The target is a DUF4911 domain-containing protein from the Cyanobacteriota/Melainabacteria group: MDSFEVFLRVRKEDIVFICPYFEAFAGLVAIRTPKPEAGDFATIKLMISPDFKEDFNQLLASLKRKLNFEITEPPQA

The starting design is a 91-residue minibinder: MSAEMRRRARITKGVMKEAEKLAKEGKSPSEIVDTVVSLLKKNGISEEDVKSAKILLSVAAKRIEAAGESPLSMLKYVRIALAMVALPDNN

In silico complex, binder last:
Amino acid sequence: MDSFEVFLRVRKEDIVFICPYFEAFAGLVAIRTPKPEAGDFATIKLMISPDFKEDFNQLLASLKRKLNFEITEPPQA
Amino acid sequence: MSAEMRRRARITKGVMKEAEKLAKEGKSPSEIVDTVVSLLKKNGISEEDVKSAKILLSVAAKRIEAAGESPLSMLKYVRIALAMVALPDNN
């Protein structure tokens, strides 16, 4: 079963909420932080099981109401 | 701290205490989810926040039940869900 990917550009100060939130879904969501970036922002890669897609979208929308981040395009290789 | 943040902190603290009580009593993860959701609704937490808490906790409850873990394992996830409820919506 193939996962799909979502990228978030988040404030570094919000990582303490975002990472534990998604780590609660081990096995359904995997989270990776690519190379460190300078400045106040980081990029977080989420890999989501297709079976969790609908619930994940609801969880993401709820998180967006609470925190300032953007859902971004995958970085170009 | 804003008045809304204080209100949410009070509500989530009370809900956390009740979840701890239920887990110590050996109530099932599913029963803990139902009680947390009911208490959040009763205390006027928005439908959107209640729904997101329910999704997180229902996924956790299913995992814990499938693994045969103690209901006490729910408390980590209840804390995470309530931490998000404690944050007011940004404008």

The target's site is mostly helical, with a hydrophobic patch (Phe17, Tyr21, Phe25, Leu59, Leu63) bordered by polar Asp55, Gln58 and Ser62 and basic Arg65 and Lys66. The binder meets it with helices 3 and 4 and its C-terminal loop. All structures and outcomes here come from computation, and nothing has been measured. Each candidate is made from, and compared with, the parent sequence, meaning the best design so far.

Q: What does I80V+P88W do?

A: It ranks worse. In helix 4, the smaller Val80 keeps target Tyr21 and adds Pro20, while Trp88 in the loop finds no lasting partner. Elsewhere, binder Asp49 loses its salt bridge to target Arg65, which may contribute.

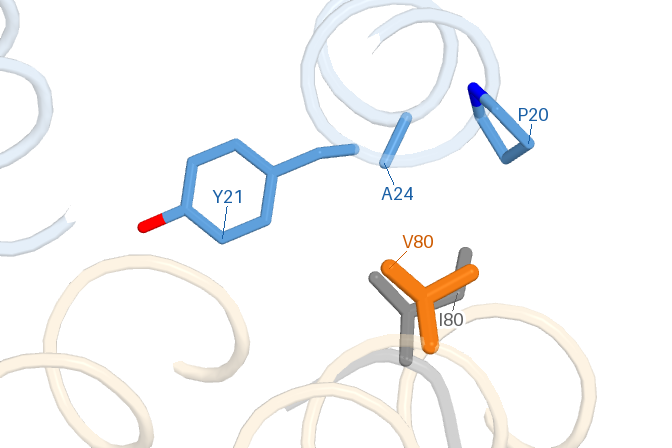
I80V near target Pro20, Tyr21 and Ala24, with the old side chain gray, the new orange and target residues blue. Dashes in these pictures mark polar contacts in a single prediction; a bond that most other predictions lack is treated as absent in the text.

Q: How does R8K+E48D fare?

A: Predicted affinity is about unchanged. Both charges are conserved: Lys8 in helix 1 still sits near the like-charged target Lys66, and the shorter Asp48 in helix 3 loosens its contact with target Arg65.

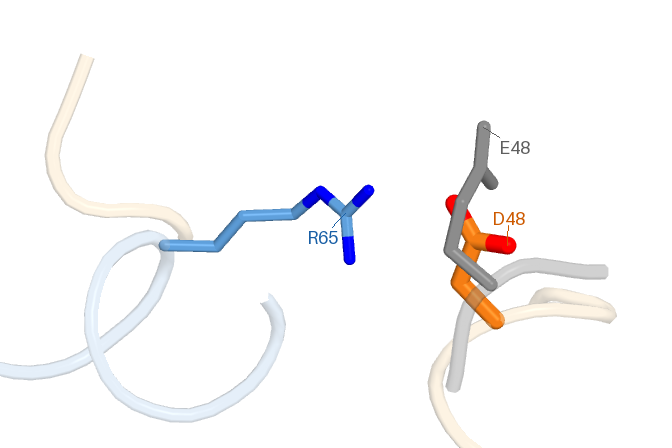
E48D beside target Arg65.

Q: What about L56I+V85E?

A: This candidate ranks about level. In helix 3, Ile56 keeps leucine's hydrophobic contacts with target Tyr21 and Phe25 and adds Leu59. Binder position 85 only grazes target Lys66, even as glutamate.

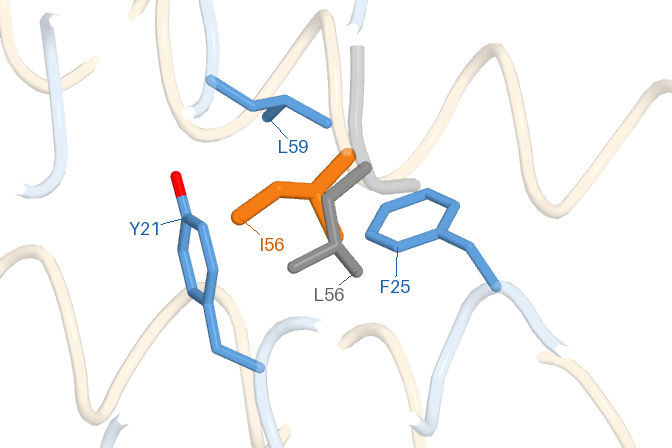
L56I with target Tyr21, Phe25 and Leu59.

Q: And S52K+L56I?

A: It is predicted to impair binding severely, and no reliable complex emerges. Since Ile56 is tolerated in the previous candidate, suspicion falls on Lys52. The binder's small Ser52 lies just against target Tyr21, Leu59 and Ser62, where a long cation may not fit.

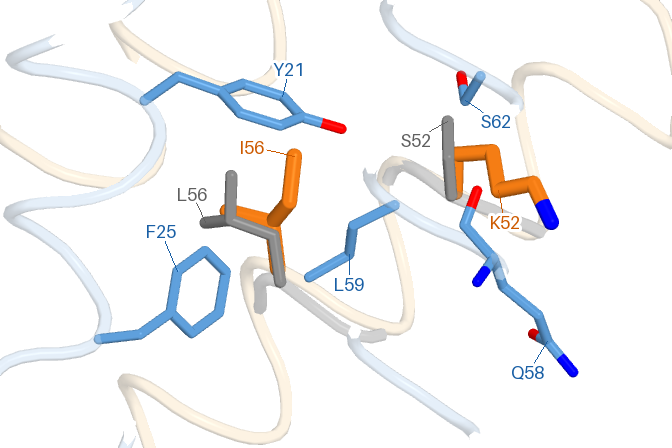
S52K+L56I among target Tyr21, Phe25, Leu59 and Ser62.

Q: Where does L56M+V59I land?

A: It ranks alongside the parent sequence. Met56 still covers target Tyr21 and Phe25, and Ile59 adds target Phe52 to valine's Phe25 contact. This aromatic surface seems to accept several aliphatic shapes.

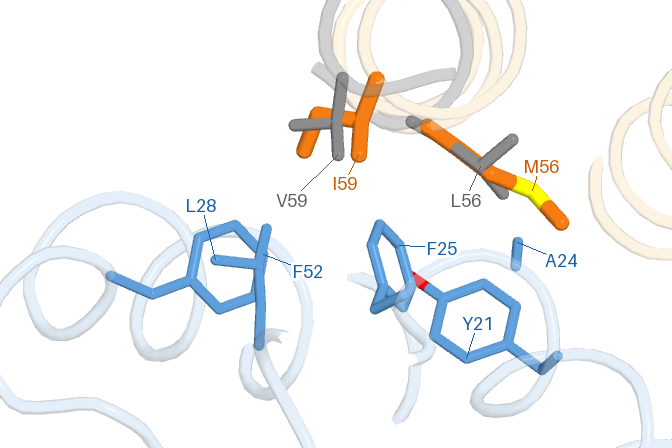
L56M+V59I facing target Tyr21, Phe25 and Phe52.

Q: What follows from D49P+P88L+N90S?

A: Predicted affinity decreases, and the binder's placement becomes uncertain. Pro49 removes the carboxylate that pairs with target Arg65 and Lys66, and may strain helix 3. The loop mutations could also matter, as binder Asn90 normally makes a backbone hydrogen bond to target Arg65.

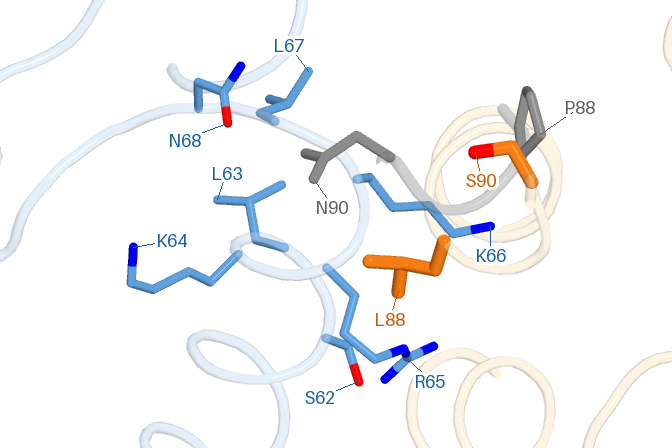
P88L+N90S, laid onto the parent sequence's pose, near target Arg65, Lys66 and Asn68.

Q: How does R63M+M84W+P88Q compare?

A: It is expected to hurt. Binder Met84 rests on target Tyr21 and Leu63, and tryptophan extends this to Phe17, Ile18, Lys66 and Leu67. Met63, however, loses arginine's hydrogen bond to the target Ala24 backbone. Either that loss or the ring's bulk could outweigh the wider contact.

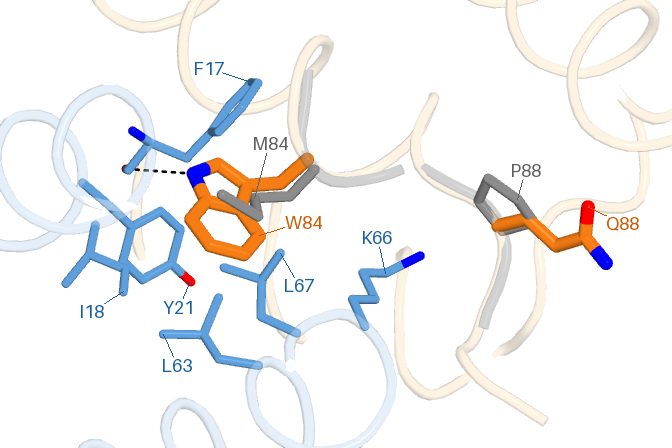
M84W+P88Q with target Phe17, Tyr21, Leu63 and Lys66.

Q: What happens with R8K+E48S?

A: The ranking hardly moves. Ser48 trades glutamate's packing against target Arg65 for a hydrogen bond, and Lys8 leaves a positive charge near target Lys66.

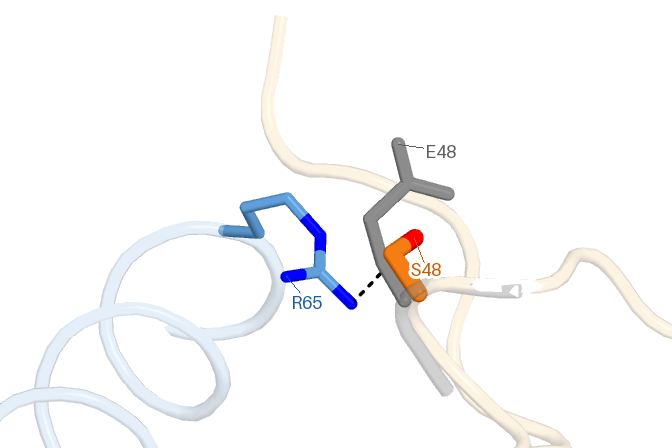
E48S next to target Arg65.

Q: What of S52W+I55L+V59I?

A: This helix 3 trio ranks worse. Trp52 hydrogen-bonds to the target Ser62 backbone, Leu55 loses isoleucine's contact with target Asp55, and Ile59 touches more surface. Given the earlier tolerance of V59I, bulk at binder position 52 or altered shape at 55 is the likelier cause.

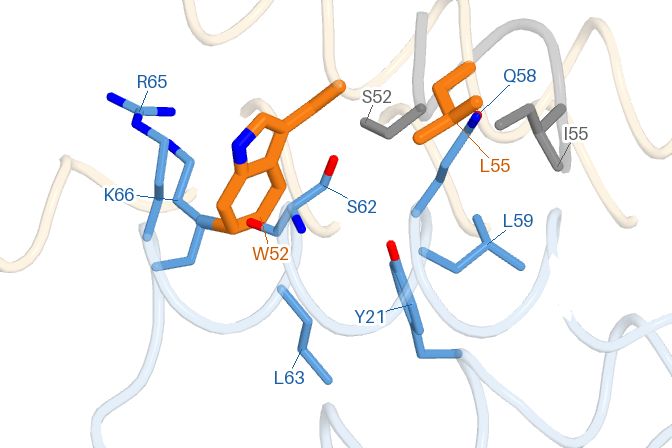
S52W+I55L near target Gln58, Leu59 and Ser62.

Q: What does I55H+Y77E do?

A: It is predicted to improve binding and becomes the parent sequence. His55 keeps the packing against target Asp55, Gln58 and Leu59, and its polar ring can explain a new hydrogen bond to that aspartate. Glu77 touches target Ala24 as tyrosine does, and binder Ser52 gains a hydrogen bond to target Arg65. Neither mutation can be credited alone.

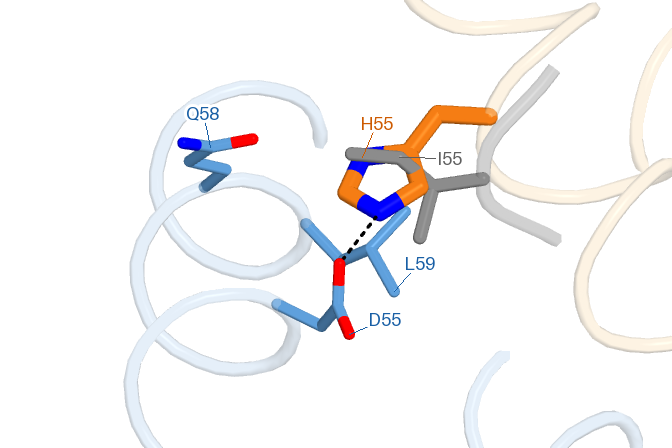
I55H with target Asp55, Gln58 and Leu59.

Q: And H55I+L87M?

A: Predicted affinity increases, so both mutations are carried forward with Glu77. Ile55 gives up the hydrogen bond but reaches target Phe52. Met87 keeps leucine's backbone bond to target Lys66 and adds packing against Phe17 and Leu67. The extra hydrophobic contact plausibly repays the lost polar ones.

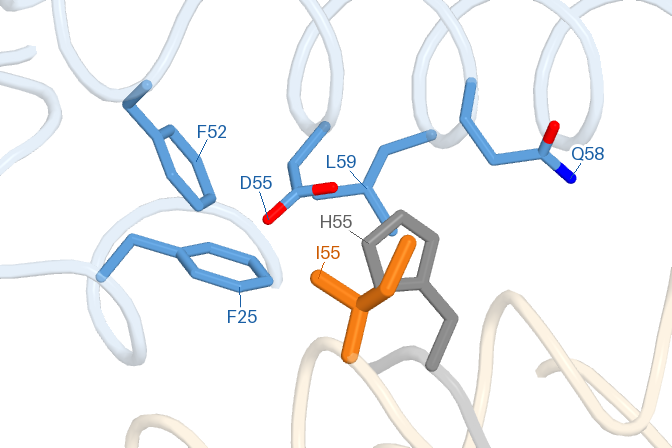
H55I among target Phe52, Asp55, Gln58 and Leu59.

Q: How does D49W+M87Y fare?

A: It ranks far worse. Trp49 lies against target Ser62 and Lys66 but cannot make aspartate's salt bridges, and the rigid Tyr87 misses target Phe17, which flexible methionine reaches. Either loss could be responsible.

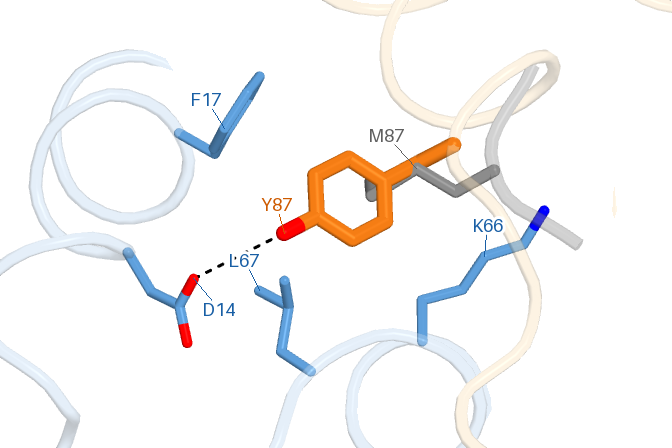
M87Y near target Phe17, Lys66 and Leu67.

Q: What about S52N+M84F+M87L?

A: The combination is expected to hurt. Asn52 moves serine's hydrogen bond from target Ser62 to Tyr21, Phe84 keeps methionine's partners and adds target Tyr21, and Leu87 lets go of target Leu67. That last loss may count, though the contacts offer no clear explanation.

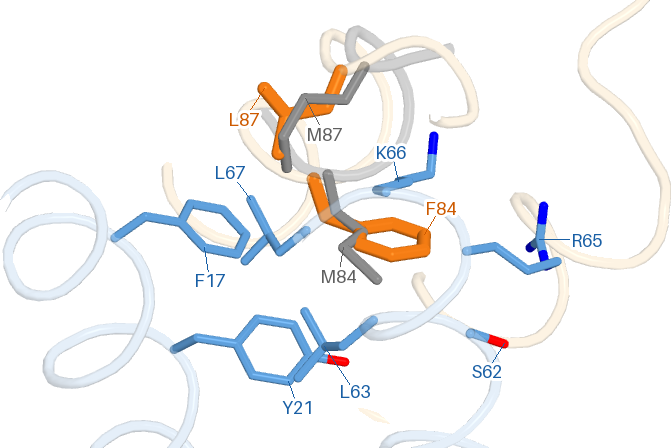
M84F+M87L with target Phe17, Tyr21, Lys66 and Leu67.

Q: Where does I55W+M87W+D89E land?

A: Predicted affinity decreases sharply, with no trustworthy binding mode to inspect. Glu89 keeps the charge that pairs with target Arg65 and Lys66, so the likelier trouble is two large rings crowding spaces that binder Ile55 and Met87 already fill.

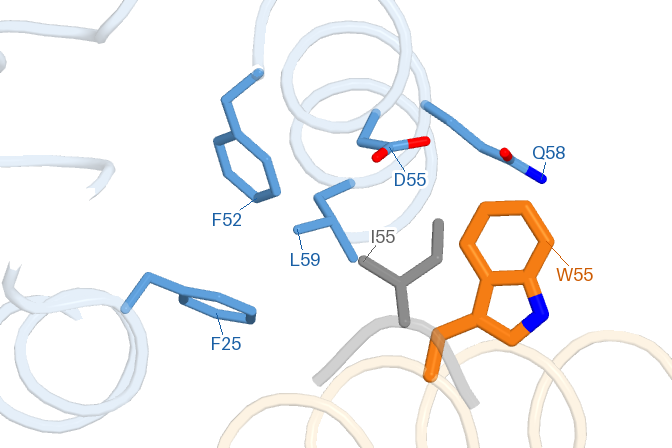
I55W beside target Phe52, Asp55 and Leu59.

Q: What follows from E48H+M84R+N90D?

A: It is expected to hurt badly, and the binder cannot be placed with confidence. Binder Met84 nestles against target Phe17 and Leu63, near Lys66, so arginine would probably bury a charge beside a like one. The other two mutations may share the blame.

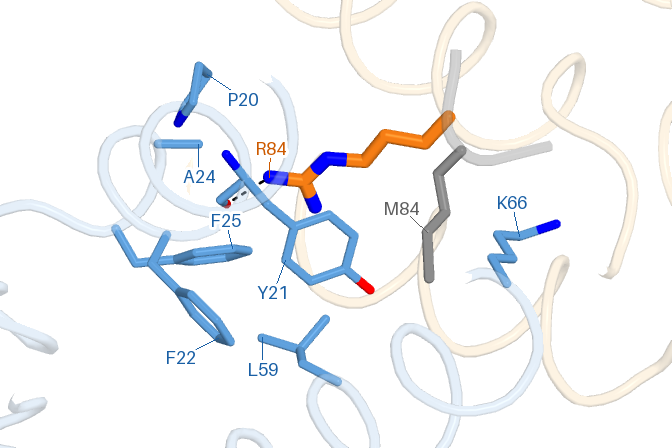
M84R near target Tyr21, Phe25 and Lys66.

Q: How does S52D+E77Q compare?

A: It ranks about the same, and the parent sequence stays. Asp52 keeps the hydrogen bond to target Ser62 and adds a salt bridge to Arg65, while Gln77 settles against target Ala24. Lost packing at binder Lys51 and Ile55 may offset these gains.

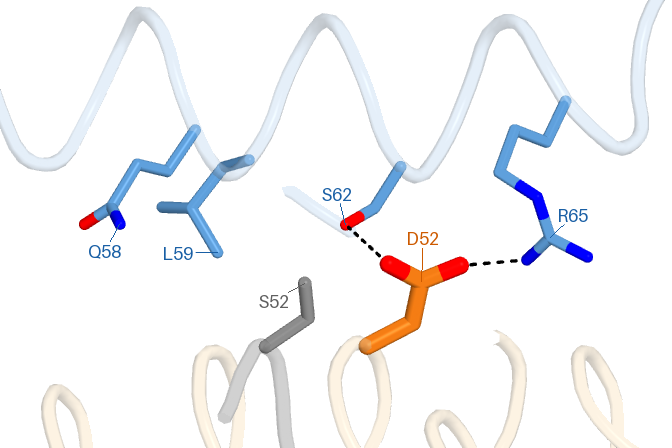
S52D with target Ser62 and Arg65.

Q: What happens with S52N+R63K+D89P?

A: It ranks better and becomes the parent sequence. The Asn52 amide can bridge partners, here target Gln58 and Ser62, where serine bonds only to the latter. Lys63 hydrogen-bonds to the target backbone at Ala26 as well as arginine's partner Ala24. Pro89 forfeits salt bridges to target Arg65 and Lys66, apparently an affordable loss. S52N also appears in a losing candidate, so the credit belongs to the combination.

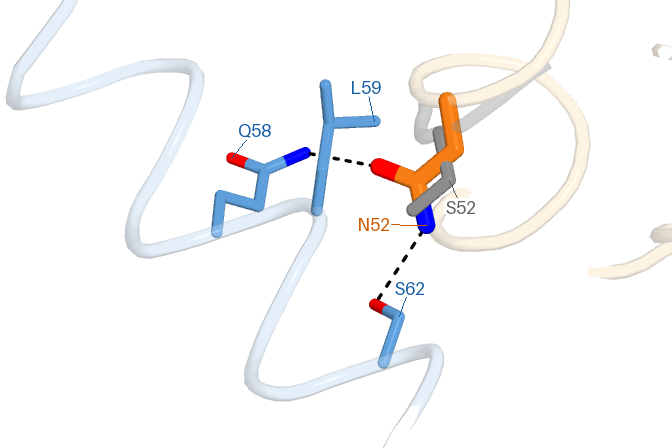
S52N facing target Gln58, Leu59 and Ser62.

Q: What does E48L+V59E do?

A: It is predicted to impair binding greatly. Leu48 loses glutamate's hydrogen bond to target Ser62 and salt bridge to Arg65. Glu59 keeps valine's neighbours, target Phe25 and Leu28, but a carboxylate probably pays heavily to shed water there.

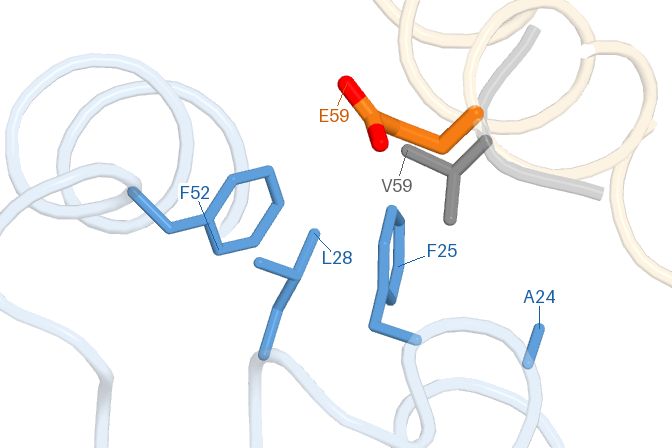
V59E among target Phe25, Leu28 and Phe52.

The best design overall carries S52N+R63K+Y77E+L87M+D89P and ranks far better than the start, with a confidently predicted interface: MSAEMRRRARITKGVMKEAEKLAKEGKSPSEIVDTVVSLLKKNGISEEDVKNAKILLSVAAKKIEAAGESPLSMLKEVRIALAMVAMPPNN

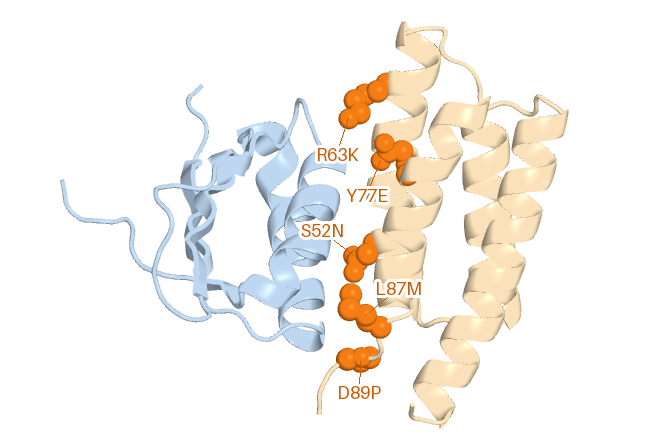
The final complex, target pale blue and binder pale orange, with side chains that differ from the start as orange spheres.

For this target, the predictions favor an aliphatic core of moderate size. Binder Ile55, Leu56 and Val59 cover target Tyr21, Phe25, Leu28, Phe52 and Leu59, while flexible Met84 and Met87 reach target Phe17, Leu63 and Leu67.

Around that core, they favor matched polar groups: a compact hydrogen-bonding residue at binder position 52 for target Gln58 and Ser62, a basic donor at 63 for the target backbone near Ala24, and aspartate at 49 for target Lys66. Binder Glu48 pairs with target Arg65, though smaller polar residues are tolerated there in the starting design.

The mutations to avoid, each judged only in combination, are aromatic rings at binder positions 84 and 87, tryptophan at 52 or 55, lysine at 52, glutamate at 59, arginine at 84, and loss of the acid at 49. A bigger side chain can touch more of this target while predicted binding gets weaker.